Interviewer: The target is a PucR C-terminal helix-turn-helix domain-containing protein from the Terrabacteria group.

Target sequence: MYSYLLIESKENIDAYQTTIISLFSEFINFTKIEVLDHQIWLYYEQELDISLKEVILNLSQDTLVDFRLYQSFKYDSLKKLEENRLFITQKLKDISFNSYVFMDDQIIVKHFIKTLDQTFKIQILKKYYLNQVMLDTVKTYLESNQNMSVAAKSLYIHRNTLIQRLDKFYQATGFDVKKFIDGFLIYQLLLIR

Starting minibinder: KRYVYILPSKNFQPAQAAAVAGLDMGLSQEEYEKILEELKDELKGLSFAEQVEIVKERAKELQ

Predicted complex (target, then binder):
């Protein structure tokens, strides 16, 4: 299985390449190292047991330099790894450097869904656009992995109250958040500031 | 500028330290491999920082 880390800096990486490679070498055996003016690509084939988010945060704090780390998924061929590398390179151009210190595929997907605007939120949520009780109910249900009992407990309401709220939300918006795709789309709208 | 090193597939700390040294000294892949093969047994058991410096010193001798 093939994987990589991409570390980026706004500053020239030359002054930090030894520190970066030394730090990650404590946990990871690299198969290939590639260094560009503002990027380090570290390729490996092992499973990782550690959180790299705290590693890159500590590096930034210790050096007083802002870094951005992307941790790839694992691929069963070098061809698939290269296809992903090209895709990620293009996507990272459209993410402001300061938006994230740590990125994985979940963060990449979440970032590009955030392009929905406030007018879309108003249009879709209808009468519930400013109803914080309903929106908190729906958000909690979705964050409870669509589990009625867990969500009702977390909201301090009866299960029957939760069922009635989700049905009213469906009747007003046309989105049945008990269905995964509907819940996913609504959840993205709820993340709009 | 772009620097690329292909490392041995085995878990090998000296290979990674030598790659750091190679980046600092501008070594070719061939120079990197030659120095690593020459020094790999000498580098075992040393700290990463010590390994980097030993490889840099050897690279200076070749330049």
């Amino acid at each position: 299985m093939y994987s990589y880390l991409l570390i980026e800096s706004k500053e020239n990486i030359d002054a930090y390449q030894t520190t970066i490679i030394s730090l990650f070498s404590e946990f990871i055996n690299f198969t290939k190292i590639e260094v560009l003016d503002h990027q380090i690509w570290l390729y490996y084939e092992q499973e990782l047991d550690i959180s790299l988010k705290e590693v890159i945060l500590n590096l930034s704090q210790d050096t007083l330099v802002d870094f951005r780390l992307y941790q790839s998924f694992k691929y069963d061929s070098l061809k698939k790894l290269e296809e992903n590398r090209l895709f990620i390179t293009q996507k990272l151009k459209d993410i402001s450097f300061n938006s994230y210190v740590f990125m994985d595929d979940q963060i990449i997907v979440k970032h590009f869904i955030k392009t929905l605007d406030q007018t879309f939120k108003i249009q879709i949520l209808k009468k519930y656009y400013l109803n914080q009780v309903m929106l908190d109910t729906v958000k909690t249900y979705l964050e409870s992995n669509q589990n009625m009992s867990v969500a009702a407990k977390s909201l301090y309401i009866h299960r029957n109250t939760l069922i009635q709220r989700l049905d009213k939300f469906y009747q007003a918006t046309g989105f049945d958040v008990k269905k995964f795709i509907d819940g996913f789309l609504i959840y993205q709208l709820l993340l709009i500031r | 500028k772009r620097y690329v090193y292909i490392l041995p597939s085995k878990n090998f700390q000296p290979a990674q330290a030598a790659a750091v040294a190679g980046l600092d000294m501008g070594l070719s892949q061939e120079e990197y491999e030659k120095i690593l093969e020459e020094l790999k047994d000498e580098l075992k058991g040393l700290s990463f920082a010590e390994q980097v410096e030993i490889v840099k010193e050897r690279a200076k001798e070749l330049q």

Designer: Every structure and every verdict on binding here comes from a computed prediction, with nothing measured.

Interviewer: What does Leu23Gln do, in the binder's first helix?

Designer: Predicted binding is much weaker. Leu23 rests against the target's Gln17 and Val35, while the glutamine variant has no reliable bound arrangement. A polar amide probably makes a poor partner for the hydrophobic Val35. The starting design remains the parent.

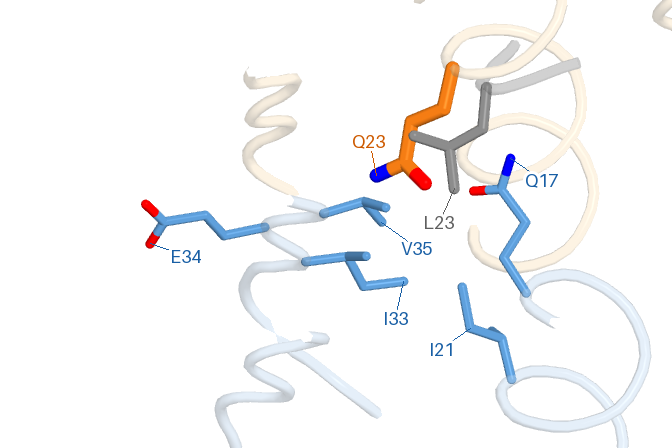
Leu23Gln near target Gln17, Ile21, Ile33, Glu34 and Val35, with the old side chain gray, the new one orange and target residues blue. These views use one predicted model apiece and draw its polar contacts as dashes; some don't hold up in repeat predictions, and the text doesn't count them.

Interviewer: And Leu23Pro?

Designer: It is predicted to destabilize the complex severely. Again the binder cannot be placed with confidence. Proline lacks leucine's reach toward target Val35, and it may also disrupt the helix, since it has no backbone NH to donate.

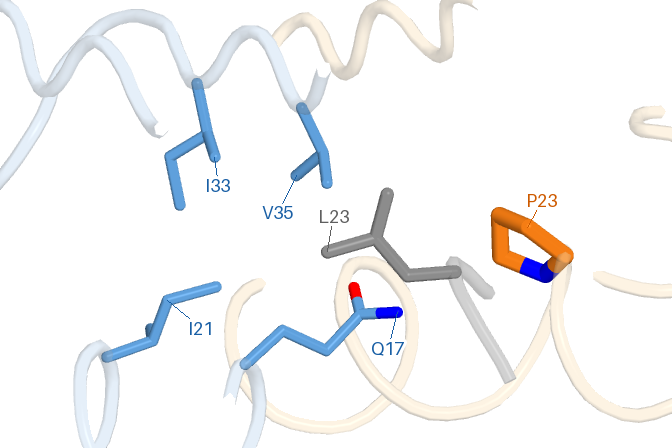
Leu23Pro with target Gln17, Ile21, Ile33 and Val35.

Interviewer: How does Arg2Trp fare, in the binder's opening loop?

Designer: It scores below the parent. Arg2 forms a salt bridge with target Glu34 and lies against Leu36. Tryptophan touches both and hydrogen-bonds to Glu34, but it is neutral, so the lost charge pairing is the likely cost.

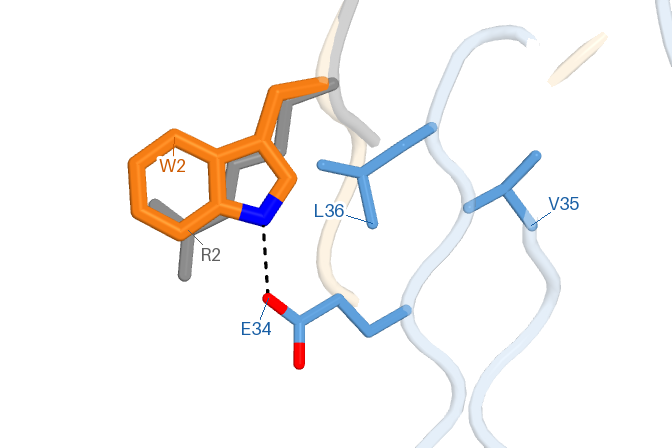
Arg2Trp beside target Glu34, Val35 and Leu36.

Interviewer: What about Pro14Ile, in the first helix?

Designer: Predicted affinity rises, and this variant becomes the parent. Neither residue makes a lasting contact with the target, so the interface does not explain the gain. Replacing proline may steady the helix, though that is only an inference.

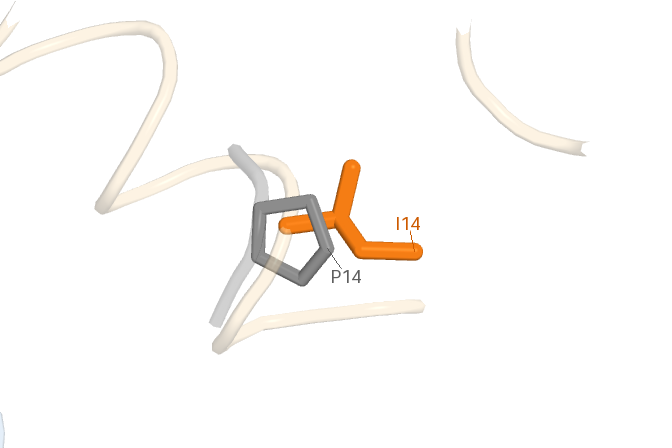
Pro14Ile, with no target residue near enough to draw.

Interviewer: Further along that helix, what happens with Asp24Ile?

Designer: The edit is expected to reduce affinity. Asp24 hydrogen-bonds to target Thr18, whereas isoleucine only grazes Gln17 and Thr18. It seems to give up a polar interaction and gain little packing in return.

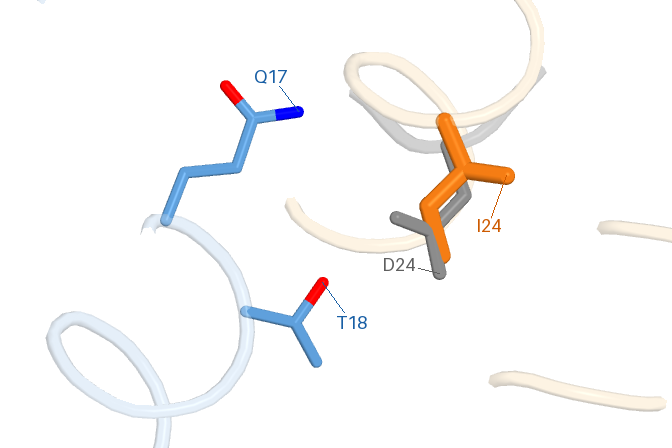
Asp24Ile next to target Gln17 and Thr18.

Interviewer: What comes of Leu7His, in the binder's strand?

Designer: Predicted affinity falls sharply. Leu7 sits against target Phe30, Thr31, Lys32 and Ile33, and its backbone hydrogen-bonds to Thr31. Histidine holds none of these contacts. The strand pairing also shifts: binder Tyr3 loses its backbone bond to target Val35, and binder Val4 gains one to target Ile33. This suggests that leucine's nonpolar side chain keeps the strands aligned in a way the polar ring cannot.

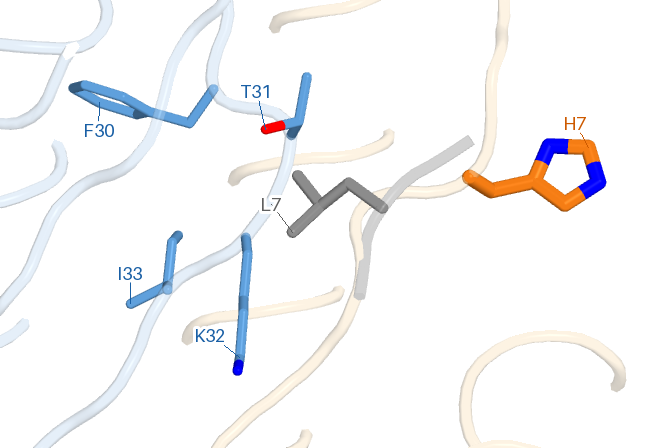
Leu7His with target Phe30, Thr31, Lys32 and Ile33.

Interviewer: And histidine in the first helix, Leu23His?

Designer: That scores far below the parent. Leucine's contact with target Val35 gives way to a complex with no dependable geometry. Glutamine, proline and histidine all have this effect, which points to a need for a nonpolar side chain that also suits a helix.

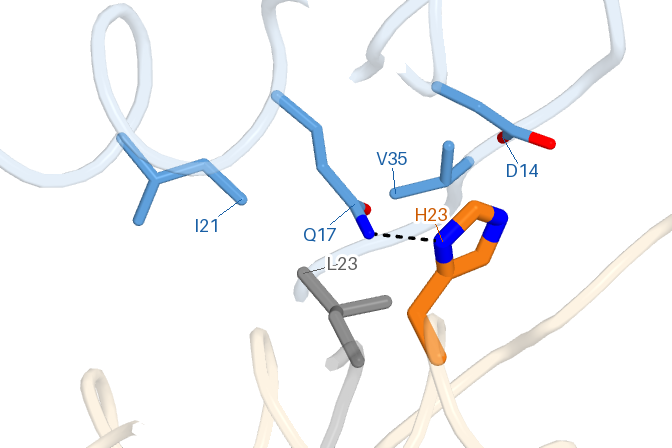
Leu23His near target Asp14, Gln17, Ile21 and Val35.

Interviewer: How about Phe12Leu, early in the same helix?

Designer: Predicted binding is weaker. Both side chains lean on Asn29, in a target loop, so the contacts alone do not account for it. The broad aromatic ring may cover that residue better, or support the binder's own fold.

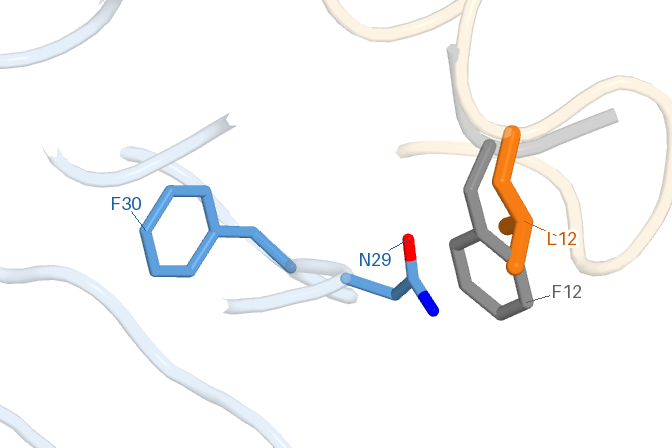
Phe12Leu beside target Asn29 and Phe30.

Interviewer: What does Ile6Leu do in the strand?

Designer: It is predicted to destabilize the complex. Ile6 only brushes target Thr31 and Lys32, while leucine settles against Lys32, so lost contact is not the explanation. Side chains branched at the beta carbon, like isoleucine's, generally favor strands, and that may matter more here.

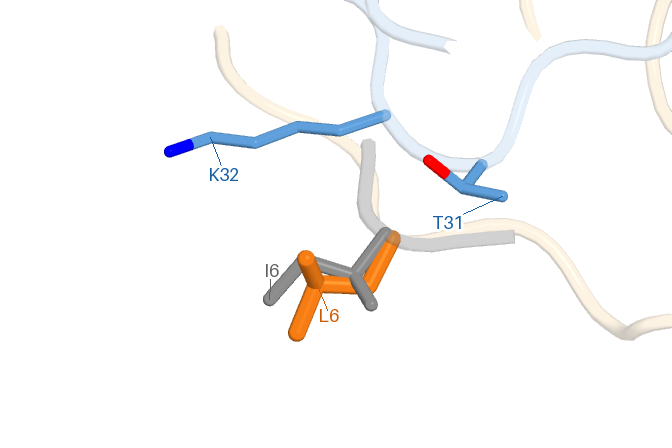
Ile6Leu with target Thr31 and Lys32.

Interviewer: And Phe48Val, in the binder's third helix?

Designer: Expect a large reduction in affinity, according to the prediction. Phe48 lies against Ser22 and Ser25 on a target helix, and valine appears too short to reach them. Binder Gln16 also loses its hydrogen bond to Ser25 and its packing against target Phe30. Binder Lys1 picks up contacts with target Asp14 and Gln17, but these evidently do not compensate.

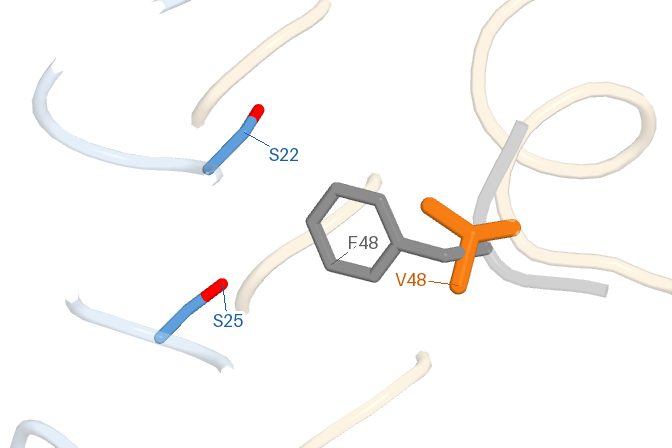
Phe48Val near target Ser22 and Ser25.

Interviewer: What is the result of Lys40Ile, in the second helix?

Designer: It is expected to enhance affinity, so the parent now carries both Pro14Ile and Lys40Ile. Neither lysine nor isoleucine steadily touches the target here. Elsewhere, binder Lys1 gains a hydrogen bond to target Gln17, and binder Asp24 loses its bond to target Thr18. That exchange does not clearly explain the gain, which may come indirectly through the binder's fold.

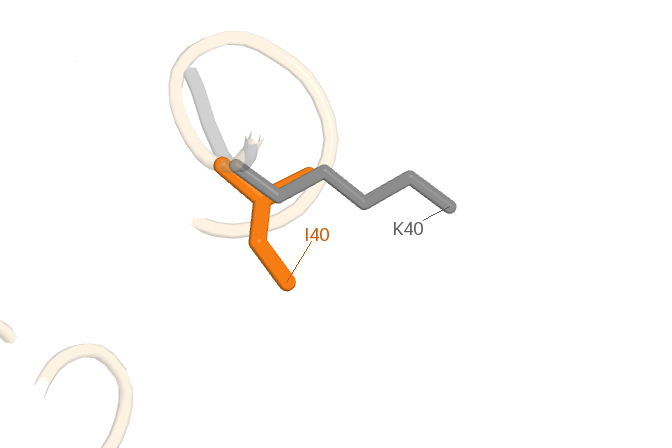
Lys40Ile, with no target residue within drawing range.

Interviewer: How does Phe12Leu behave on this parent?

Designer: Here predicted binding is much weaker. Leucine still meets target Asn29, but binder Lys1 loses its salt bridge to target Asp14 and its hydrogen bond to Gln17, and binder Leu7 leaves target Phe30. Binder Gln16 gains contact with Asn29, and Asp24 regains its bond to Thr18, without offsetting this. The ring may help seat the binder as a whole.

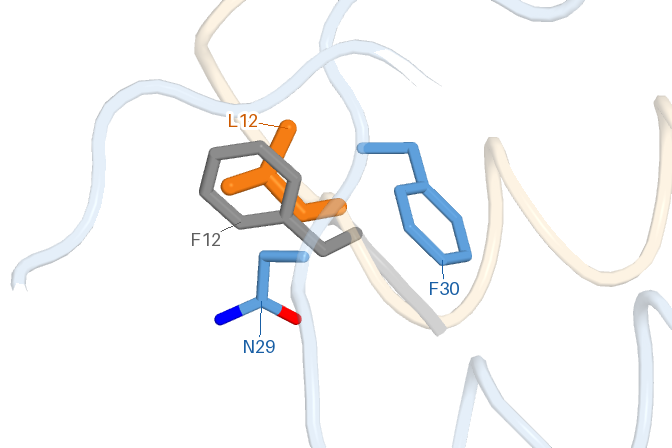
Phe12Leu on the updated parent, with target Asn29 and Phe30.

Interviewer: What about Tyr5Glu, in the middle of the strand?

Designer: Predicted affinity falls. Tyr5 pairs with target Ile33 through the backbone, while the glutamate variant binds in a different orientation, with no persistent contact at this position. Glutamate has the same backbone groups, so the effect is presumably indirect, perhaps through its lower preference for strands or the loss of the ring's packing within the binder.

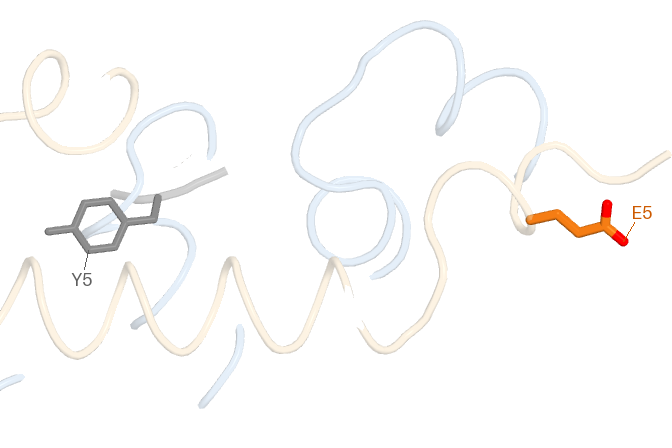
Tyr5Glu, with the old binder laid onto the new pose and no target residue close enough to show.

Interviewer: And Phe12Thr?

Designer: This variant scores below the parent. Threonine keeps the contact with target Asn29 and adds a hydrogen bond to it. However, binder Lys1 loses its bond to target Gln17, while binder Leu7 and Gln16 stop packing against target Phe30 and Ser25, respectively. As with leucine, touching Asn29 seems insufficient without the large ring.

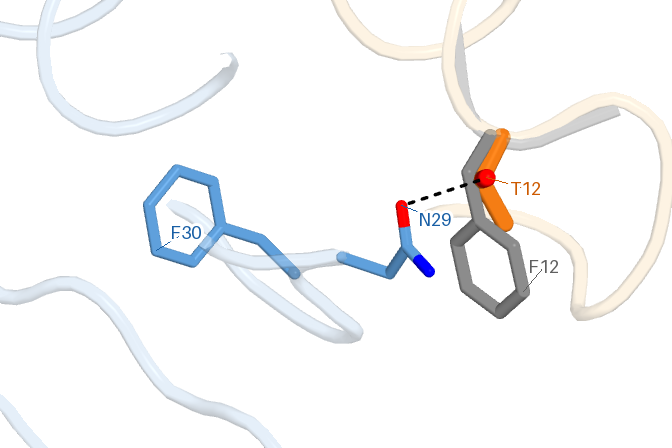
Phe12Thr beside target Asn29 and Phe30.

Interviewer: What does Gln16Asn do, in the first helix?

Designer: It is predicted to destabilize the complex greatly. Gln16 hydrogen-bonds to target Ser25 and to the backbone of Phe30. Asparagine still touches both residues but bonds to the backbone of target Ile28 instead, and binder Lys1 loses its links to target Asp14 and Gln17. The amide is the same, so the shorter reach probably accounts for the loss.

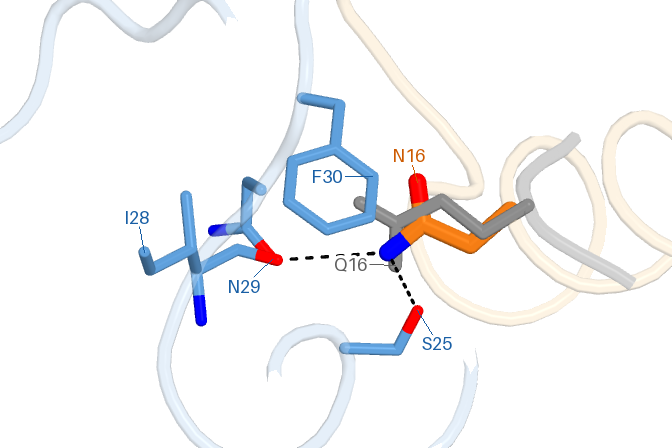
Gln16Asn among target Ser25, Ile28, Asn29 and Phe30.

Interviewer: Which design is best overall?

Designer: The one carrying Pro14Ile and Lys40Ile. Its predicted binding is far stronger than that of the starting design, and its interface is modelled with confidence.

Final sequence: KRYVYILPSKNFQIAQAAAVAGLDMGLSQEEYEKILEELIDELKGLSFAEQVEIVKERAKELQ

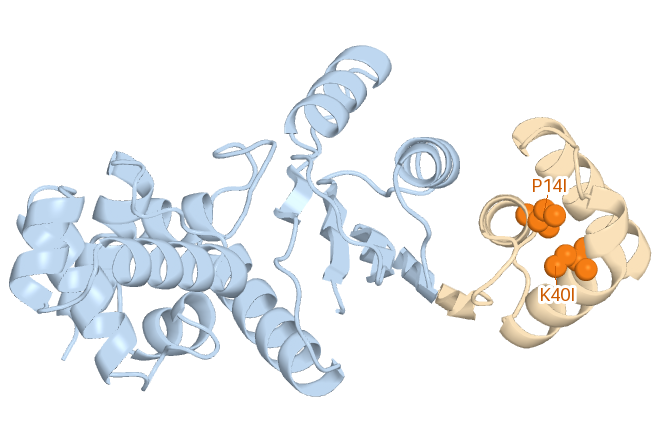
The whole final complex, with the target pale blue, the binder pale orange and the side chains that differ from the start as orange spheres.

Interviewer: What does this target want from a binder?

Designer: The predictions favor a strand that pairs with the target's own, through backbone bonds from binder Tyr3, Tyr5 and Leu7 to target Val35, Ile33 and Thr31. Along it, they prefer tyrosine at 5, beta-branched isoleucine at 6 and nonpolar leucine at 7. Just before it, positive charges meet the target's acids: Arg2 pairs with Glu34, and Lys1, though never edited, with Asp14.

On the binder's helices, they favor leucine at 23 against target Val35, and large aromatic rings at 12 and 48, against Asn29 and against Ser22 and Ser25. Position 16 suits an amide long enough to bridge Ser25 and the Phe30 backbone, and aspartate is preferred to isoleucine at 24. Binder Val20, also unedited, packs against target Thr18 and Ile21.

The edits to avoid put polar residues at 7 or 23, put proline at 23, remove the charge at 2, or shrink 12, 16 or 48. Both predicted gains come from isoleucine at positions with no steady target contact, 14 and 40, so the predictions favor keeping the contacting side chains and refining the binder around them.